A helical face, the strands beside it and their adjoining loops make up the surface that this antibody Fv covers on a thioredoxin-like fold domain-containing protein from Calditrichota. All structures and effects on binding here are computed, not measured.

Target: MSRKIKAILFTHPTCVGCGESIRRMQQWAEERDDLDFEVMSLAGASGHAQAARWHIHSVPTIIFDNNPRYHIMGIPSKTTFEQMMETVRAARTTGGE

Starting design: VH: QVQLQQSRAELARPGASVKMSCKASGYTSTSLAIQWVKQRPGQALEWIGYIYLNNGESKNNQKFKDKATLTADKSSSTAYMQLSSLTSDDSAVYYCARGPKILAYWGQGTTLTVSS VL: DIVLTQSPAILSVTPGDSVSLSCRASQSVESNLHWYQQRSHESPRLLITYIFYLESGIPSRFSGNGSGTDFTLNINSVETEDFGMYFCQQSSSKTITFGGGTKLEIK

This is the structural model for those sequences.
């Protein structure tokens, strides 16, 4: 199998929905072996720079496989998360990498 | 709800080996990263390593490379840790916990006493 | 290797006092800093993730702040169930490390 799908959750210290998004993503990452979940804060230099590069204007926002085309805005539902995981897996096989 | 049930307390002599278990329940279908943590009385928590129950992928803290061996039995949803060449420094409570980076669910701990 | 240094080692207080517990990292962990509570003879309990975010069921008297290398856990108006050990933990590398802990005890 290829490398794990990478998910980056962008947060901010004052973000109301970020705690719940973290809990959900942490739980879903624990239930599978094909997901690597990370958190980046807009208040930090790395997170600020990365959000600027990907034109992220709201939090929480999750970016998959370092590709802002594959994103979830707001607190993710399980259905939306599973659909995104399937979309990213399909894109990998179609793209050959 | 995920639950982690650890094996009962162990009493061992120096030089022996022990194998303790951590049984996961309350999940239905997916892999589970089980972390192992050591805590000597009155001291801080010390990370030993992790193992995935579904495929046995594991990583140990370099400090525990020759001390702890992590294994898993997928059919019983049980992680095992074997501690070898025991010394009094191995006397501690050993916890298993669930989470790839953050330890949200913990077992009750297994106390190991190594005495001569 | 990232070392987390907690201070004070022991903090003696009366219920109703407000306290701040410090965790300092030897190098930046960015936002990858988490807090745990451990009561006597119990397993650790996750309190706060990524500096700020309270876990479900954690009372609002707990809060966290900080950035980079300096982090604080605040307990506003300590209650009797709050006595015990508090640990910080970093997850910015593949290896997990914990701070040495702060014991919160009744005066």
């Amino acid at each position: 199998m290829s490398r794990k799908i990478k998910a980056i959750l962008f947060t901010h210290p004052t973000c109301v929905g970020c705690g719940e998004s973290i809990r959900r993503m942490q739980q879903w990452a624990e239930e599978r072996d094909d997901l690597d979940f990370e958190v980046m804060s807009l208040a930090g230099a790395s997170g600020h720079a990365q959000a600027a590069r990907w034109h992220i204007h709201s939090v929480p926002t999750i970016i998959f496989d370092n590709n802002p085309r594959y994103h979830i805005m707001g607190i993710p539902s399980k259905t939306t998360f599973e659909q995104m995981m399937e979309t990213v897996r399909a894109a990998r096989t179609t793209g050959g990498e | 709800q995920v639950q982690l049930q650890q094996s009962r307390a162990e009493l061992a002599r120096p030089g022996a080996s022990v194998k303790m278990s951590c049984k996961a329940s309350g999940y239905t279908s997916t892999s589970l990263a089980i972390q192992w943590v050591k805590q000597r009385p009155g001291q801080a928590l010390e990370w030993i390593g992790y193992i995935y129950l579904n495929n046995g992928e594991s990583k140990n803290n370099q400090k525990f490379k020759d001390k702890a061996t992590l294994t898993a039995d997928k059919s019983s949803s049980t992680a095992y840790m074997q501690l070898s060449s025991l010394t009094s420094d191995d006397s501690a409570v050993y916890y298993c916990a669930r989470g790839p980076k953050i330890l949200a669910y913990w077992g009750q701990g297994t106390t190991l006493t190594v005495s001569s | 290797d990232i070392v987390l240094t907690q201070s004070p080692a022991i903090l003696s207080v009366t219920p109703g006092d407000s306290v701040s517990l410090s965790c300092r990292a030897s190098q930046s962990v960015e936002s990858n800093l988490h807090w745990y509570q451990q009561r006597s003879h119990e397993s650790p309990r996750l309190l706060i993730t990524y500096i700020f975010y309270l876990e479900s069921g954690i009372p609002s008297r707990f809060s966290g702040n900080g950035s980079g290398t300096d982090f604080t856990l605040n307990i506003n108006s300590v209650e009797t169930e709050d006595f015990g050990m508090y640990f910080c933990q970093q997850s910015s590398s593949k290896t997990i490390t914990f701070g040495g802990g702060t014991k919160l005890e009744i005066k």

Numbering runs sequentially along each chain. Binder residues are marked VH or VL, and unmarked residues are the target's. Each design mutates the best so far, the incumbent.

VH Ser31 rests against Asp33, which VH Asn54 only grazes. True or false: VH Ser31Ala/Asn54His changes binding very little?

Prediction: True, and the starting design stays. The alanine meets Arg32 and Asp33, the histidine remains peripheral, and VL Glu55 leaves Arg23. The serine hydroxyl seems dispensable.

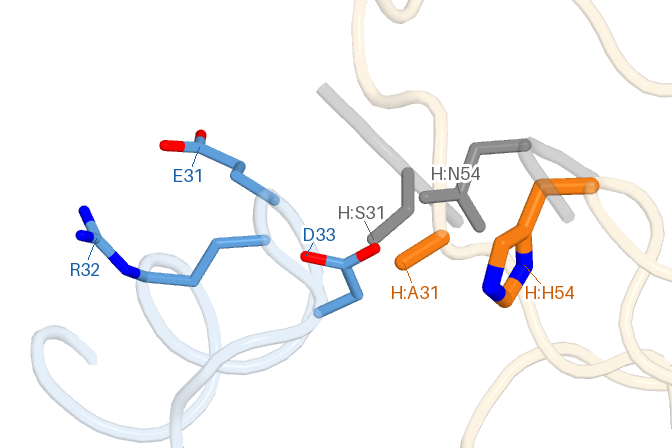
VH Ser31Ala/Asn54His near Glu31, Arg32 and Asp33, with old side chains gray, new ones orange and target residues blue. Throughout, dashed lines are the polar contacts of just the one model drawn; the text goes by what most predictions agree on, which may be fewer bonds.

VH Arg98 forms salt bridges with Glu30 and Glu31, and VL Tyr50 covers Ile22 and Val39. VH Thr30 brushes Glu31 and Arg32, while VH Asn55 has no lasting partner. Would VH Thr30Ser/Asn55Tyr/Arg98His with VL Tyr50Lys outcompete the incumbent?

Prediction: No, plausibly it would lose badly. No reliable binding geometry emerges. Removing salt bridges and putting charge on a hydrophobic patch are both suspects.

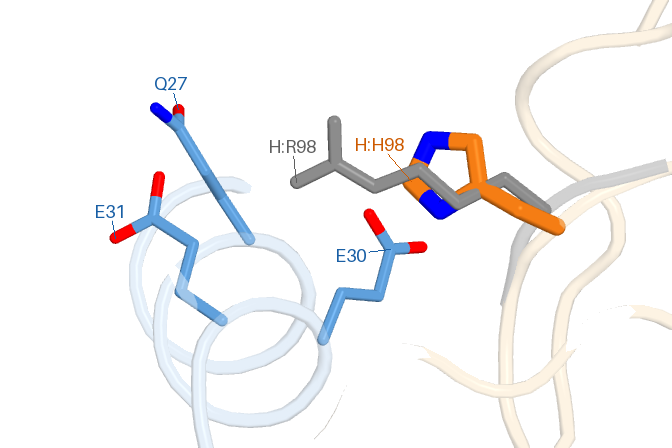
VH Arg98His, overlaid on the incumbent's pose, near Gln27, Glu30 and Glu31.

Neither VH Tyr52 nor VL Asn32 consistently touches the target. Does VH Tyr52Thr with VL Asn32Leu improve binding, or is it a liability?

Prediction: It's a serious liability. The Fv can no longer be placed with confidence, which the contacts do not explain.

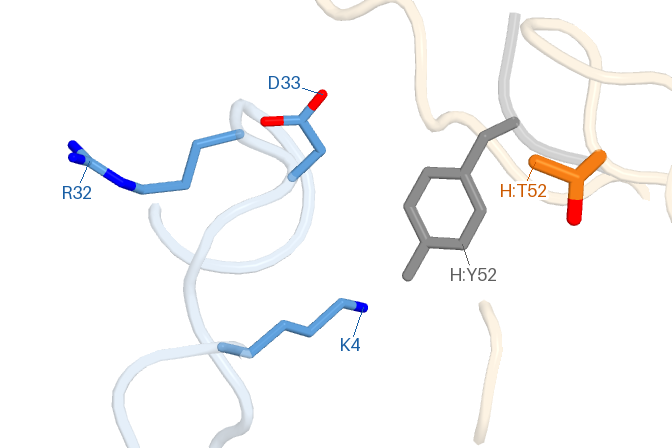
VH Tyr52Thr with Lys4, Arg32 and Asp33.

VH Ser31 lies against Asp33, and VL Glu30 hydrogen-bonds to Ser46. In which direction does VH Ser31Asn with VL Glu30Val push binding?

Prediction: Sharply downward. The asparagine adds a hydrogen bond to the Arg32 backbone, but the valine scarcely reaches Ser46. Losing the glutamate may outweigh the new bond.

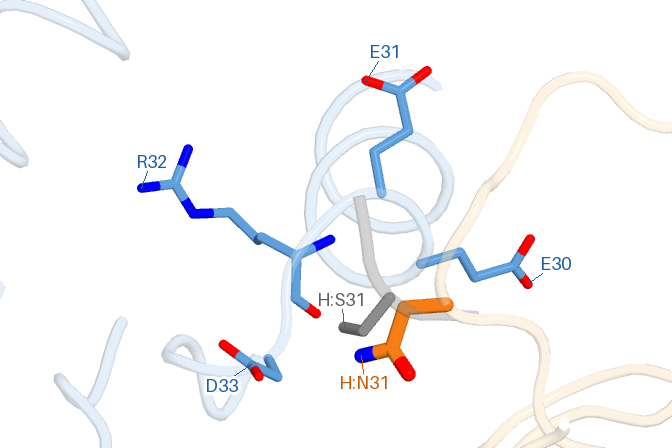
VH Ser31Asn beside Glu30, Glu31, Arg32 and Asp33.

VH Asn54 skims Asp33, and VH Pro100 leans on Glu30. Does VH Asn54His/Pro100Val outperform the incumbent at binding?

Prediction: Yes, and it becomes the incumbent. The histidine still only skims Asp33, while the VH Val100 backbone hydrogen-bonds to Glu30. Proline lacks an amide hydrogen, so replacing it may help, although the valine is never tested alone.

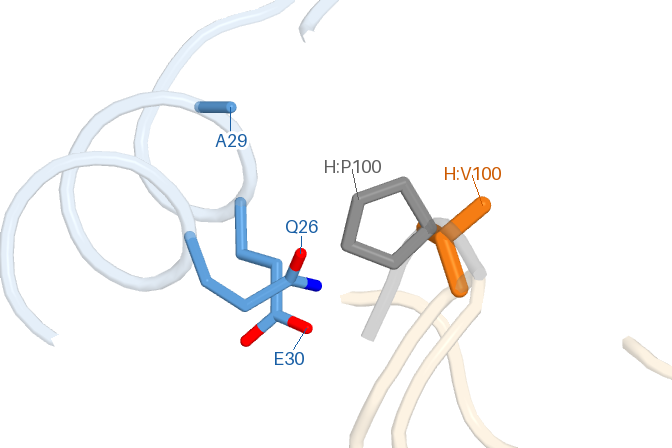
VH Pro100Val near Gln26, Ala29 and Glu30.

VH Ser31 now touches Arg32. VL Tyr53 covers Cys18, Gly19 and Ile22 and hydrogen-bonds to Thr11 and the His12 backbone. True or false: VH Ser31Tyr with VL Tyr53Phe changes binding very little?

Prediction: False; binding improves, and both mutations are kept. VH Tyr31 spans Glu31, Arg32 and Asp33, and VH Ser29 bonds to the Glu31 backbone. VL Phe53 nestles against Thr11, Cys18, Gly19 and Ile22. Broader packing may be worth more than the lost hydrogen bonds.

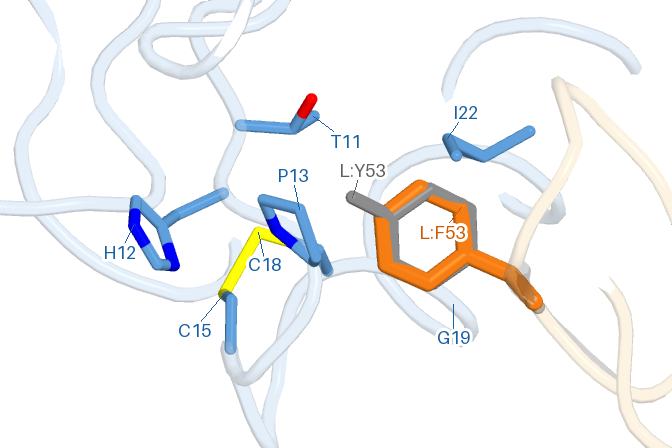
VL Tyr53Phe among Thr11, His12, Cys18, Gly19 and Ile22.

VH Ser29 bonds to Glu31, VH Ile102 touches Gln26, VL Tyr50 covers Ile22 and Val39, and VL Glu55 pairs with Arg23. Would VH Ser29Tyr/Ile102Tyr with VL Tyr50Val/Glu55Tyr outcompete the incumbent?

Prediction: No, plausibly it would lose by far. All four keep their neighbors, VH Tyr29 adding Gln27 and VH Tyr102 adding Ile22. But Arg23 loses its salt bridge and its bond to the VL Leu54 backbone, and valine probably covers the hydrophobic patch less well.

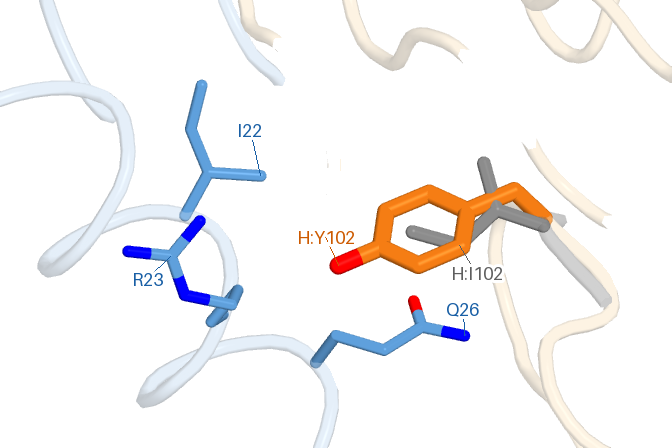
VH Ile102Tyr near Ile22, Arg23 and Gln26.

VH Arg98 pairs with Glu30, which VH Gly99 grazes, while VL Glu55 and the VL Leu54 backbone hold Arg23. Does VH Arg98Lys/Gly99Leu with VL Leu54Glu/Glu55Asp improve binding, or is it a liability?

Prediction: It's a major liability. VH Leu99 contacts Gln26, Gln27 and Glu30, and VL Asp55 retains Arg23. However, VH Lys98 loses the salt bridge and VL Glu54 the backbone bond. Positive charge alone may not replace arginine's reach.

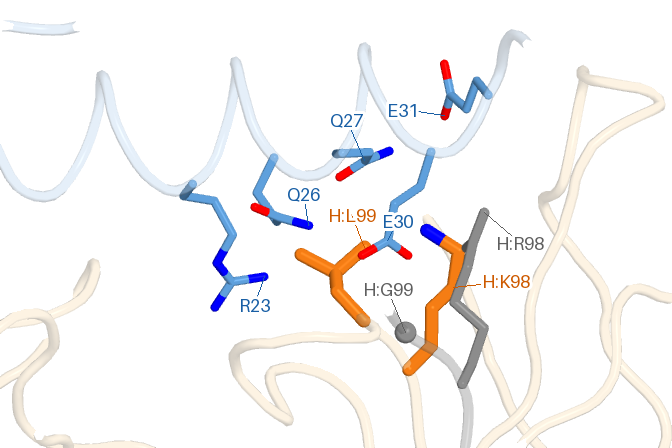
VH Arg98Lys/Gly99Leu facing Gln26, Gln27, Glu30 and Glu31.

VH Ile102 sits on Gln26, and VL Glu55 bridges to Arg23. In which direction does VH Ile102Phe with VL Glu55Asp push binding?

Prediction: Nowhere; it stays put, as does the incumbent. The phenylalanine gains Ile22 and a backbone bond to Gln26, while the shorter acid loses its salt bridge. The effects may cancel, or both may be small.

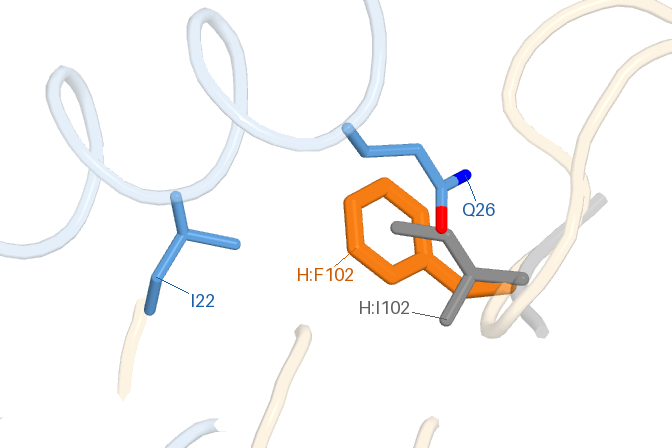
VH Ile102Phe beside Ile22 and Gln26.

VH Ile102 contacts Gln26, and VL Phe53 contacts Thr11, Cys18, Gly19 and Ile22. Does VH Ile102Tyr with VL Phe53Leu outperform the incumbent?

Prediction: No, it underperforms severely. The tyrosine finds no new partner, and the leucine gives up Thr11 and Cys18, suggesting that its site needs a ring to fill it.

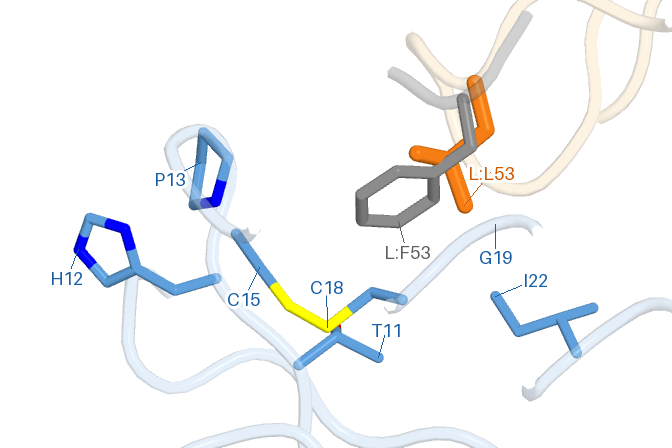
VL Phe53Leu among Thr11, Cys18, Gly19 and Ile22.

VH Ser29 bonds to the Glu31 backbone, and VL Tyr50 lies across Ile22 and Val39. True or false: VH Ser29Asn with VL Tyr50Leu changes binding very little?

Prediction: False; binding deteriorates steeply. There is no dependable complex to inspect. Hydrophobicity alone may not replace the tyrosine, though the asparagine could share the blame.

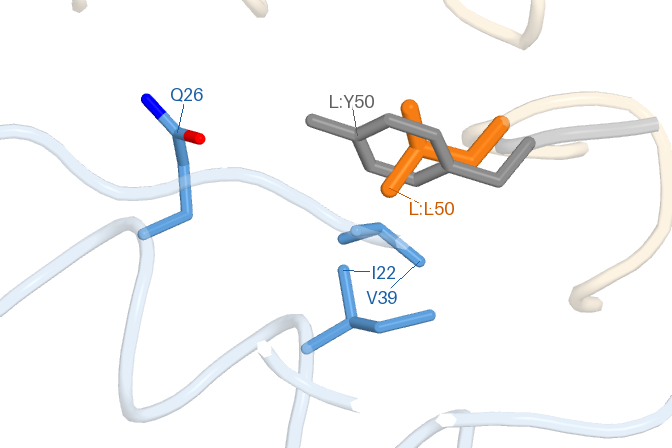
VL Tyr50Leu with Ile22, Gln26 and Val39.

VH Ile102 rests on Gln26, and VL Glu30 now only brushes Ser46. Would VH Ile102His with VL Glu30Trp outcompete the incumbent?

Prediction: No, plausibly it would lose. Both replacements keep those contacts. VH Val100 loses its bond to Glu30, but that also happens in a neutral design, so the cause is unclear.

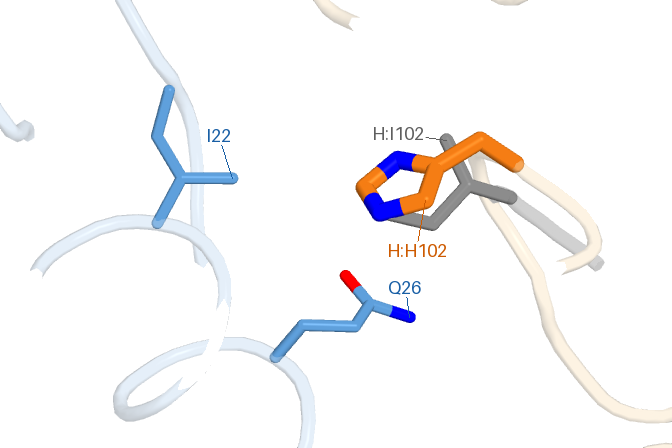
VH Ile102His beside Ile22 and Gln26.

VH Tyr31 spans Glu31 to Asp33, VH Arg98 pairs with Glu30, VL Glu30 skims Ser46, and VL Phe53 fills the site around Cys18. Does VH Tyr31Trp/Arg98Ser with VL Glu30Asp/Phe53Tyr improve binding, or is it a liability?

Prediction: It's a heavy liability. Both rings keep their packing, and VL Tyr53 recovers its hydrogen bonds, but VH Ser98 and VL Asp30 find no stable partner. Lost salt bridges, to Glu30 and between VL Glu55 and Arg23, are a plausible cause.

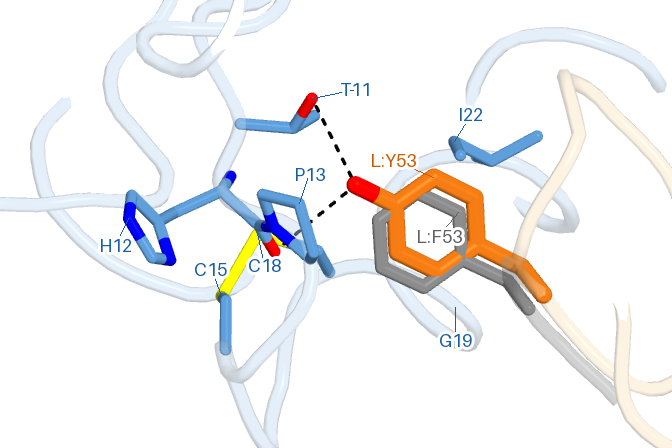
VL Phe53Tyr among Thr11, His12, Cys18, Gly19 and Ile22.

VH Tyr31 lies along Glu31, Arg32 and Asp33, and VL Phe52 against Pro13. In which direction does VH Tyr31Phe with VL Phe52Tyr push binding?

Prediction: Nowhere, so the incumbent stands. Each ring keeps its partners, suggesting that a hydroxyl matters little at either position.

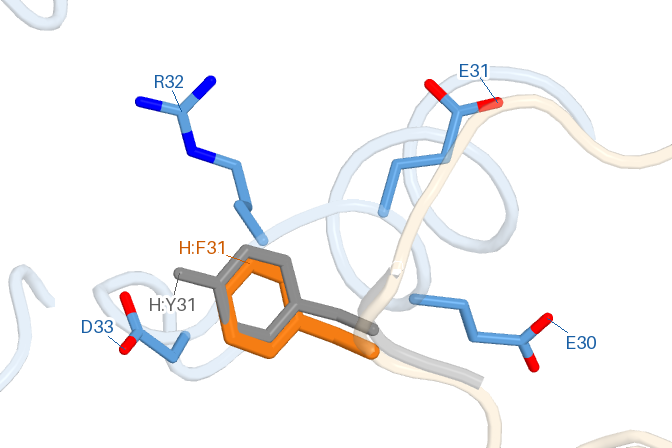
VH Tyr31Phe beside Glu30, Glu31, Arg32 and Asp33.

VH Leu32 has no regular partner, and VH Ile102 touches Gln26. VL Ser31 grazes Val39, Met40 and Ser41, and the VL Leu54 backbone bonds to Arg23. Does VH Leu32Phe/Ile102Phe with VL Ser31Val/Leu54Pro outperform the incumbent?

Prediction: Yes, it outperforms, and all four mutations carry forward. VH Phe32 meets Glu30, VH Phe102 spans Ile22 and Gln26, and VL Val31 settles on Val39. VL Pro54 releases Arg23, and VH Val100 its bond to Glu30. The added packing probably more than compensates.

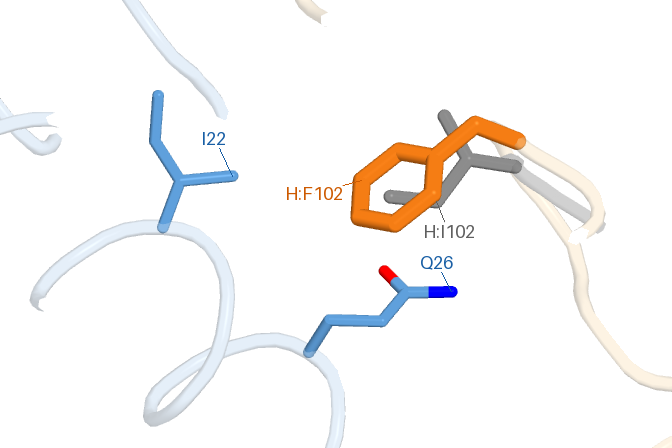
VH Ile102Phe against Ile22 and Gln26.

In this incumbent, neither VH Ala104 nor VL Glu55 reliably contacts the target. True or false: VH Ala104Asp with VL Glu55Asp changes binding very little?

Prediction: True, and neither is kept. VL Asp55 forms a salt bridge with Arg23, but VH Asp104 sits near the like-charged Glu30, and VH Ser29 loses its contacts. Gains and losses may balance.

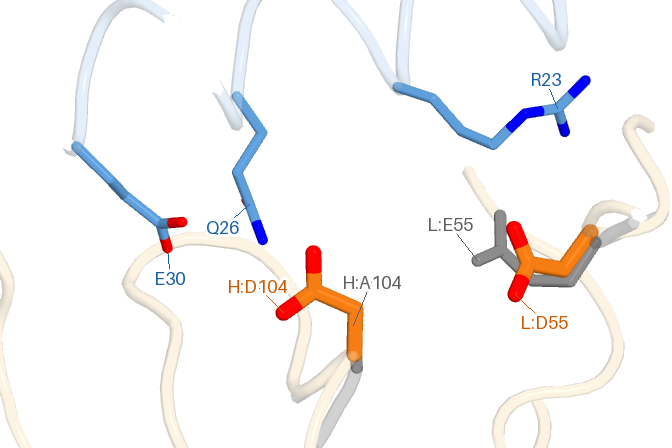
VH Ala104Asp and VL Glu55Asp near Arg23, Gln26 and Glu30.

The best design overall carries VH Ser31Tyr/Leu32Phe/Asn54His/Pro100Val/Ile102Phe and VL Ser31Val/Tyr53Phe/Leu54Pro. It has a confidently modelled interface and is predicted to bind far better than the start.

Final design: VH: QVQLQQSRAELARPGASVKMSCKASGYTSTYFAIQWVKQRPGQALEWIGYIYLHNGESKNNQKFKDKATLTADKSSSTAYMQLSSLTSDDSAVYYCARGVKFLAYWGQGTTLTVSS VL: DIVLTQSPAILSVTPGDSVSLSCRASQSVEVNLHWYQQRSHESPRLLITYIFFPESGIPSRFSGNGSGTDFTLNINSVETEDFGMYFCQQSSSKTITFGGGTKLEIK

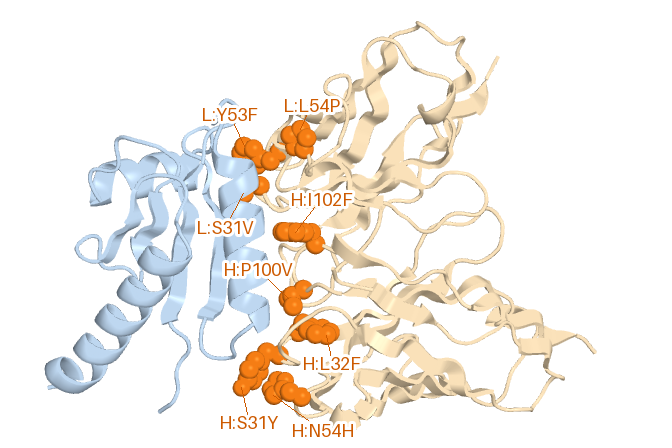
The final complex, with the target pale blue, the binder pale orange and the mutated side chains as orange spheres.

So what does this target want? The predictions favor aromatic packing around Ile22, supplied by VL Tyr50, VL Phe53 and VH Phe102, flanked by a ring at VL 52 on Pro13 and a small hydrophobic side chain at VL 31 on Val39. Along Glu30 to Asp33, they favor rings at VH 31 and 32 and a salt bridge from VH Arg98. VH Ser29 and VH Lys101 add hydrogen bonds to the backbone of Glu30 and Phe37, respectively.

They disfavor replacing VH Arg98, VL Tyr50 or VL Glu30, removing the ring at VL 53, and assuming that residues without contacts are free to change. Each warning comes from combined mutations, so individual blame remains an inference.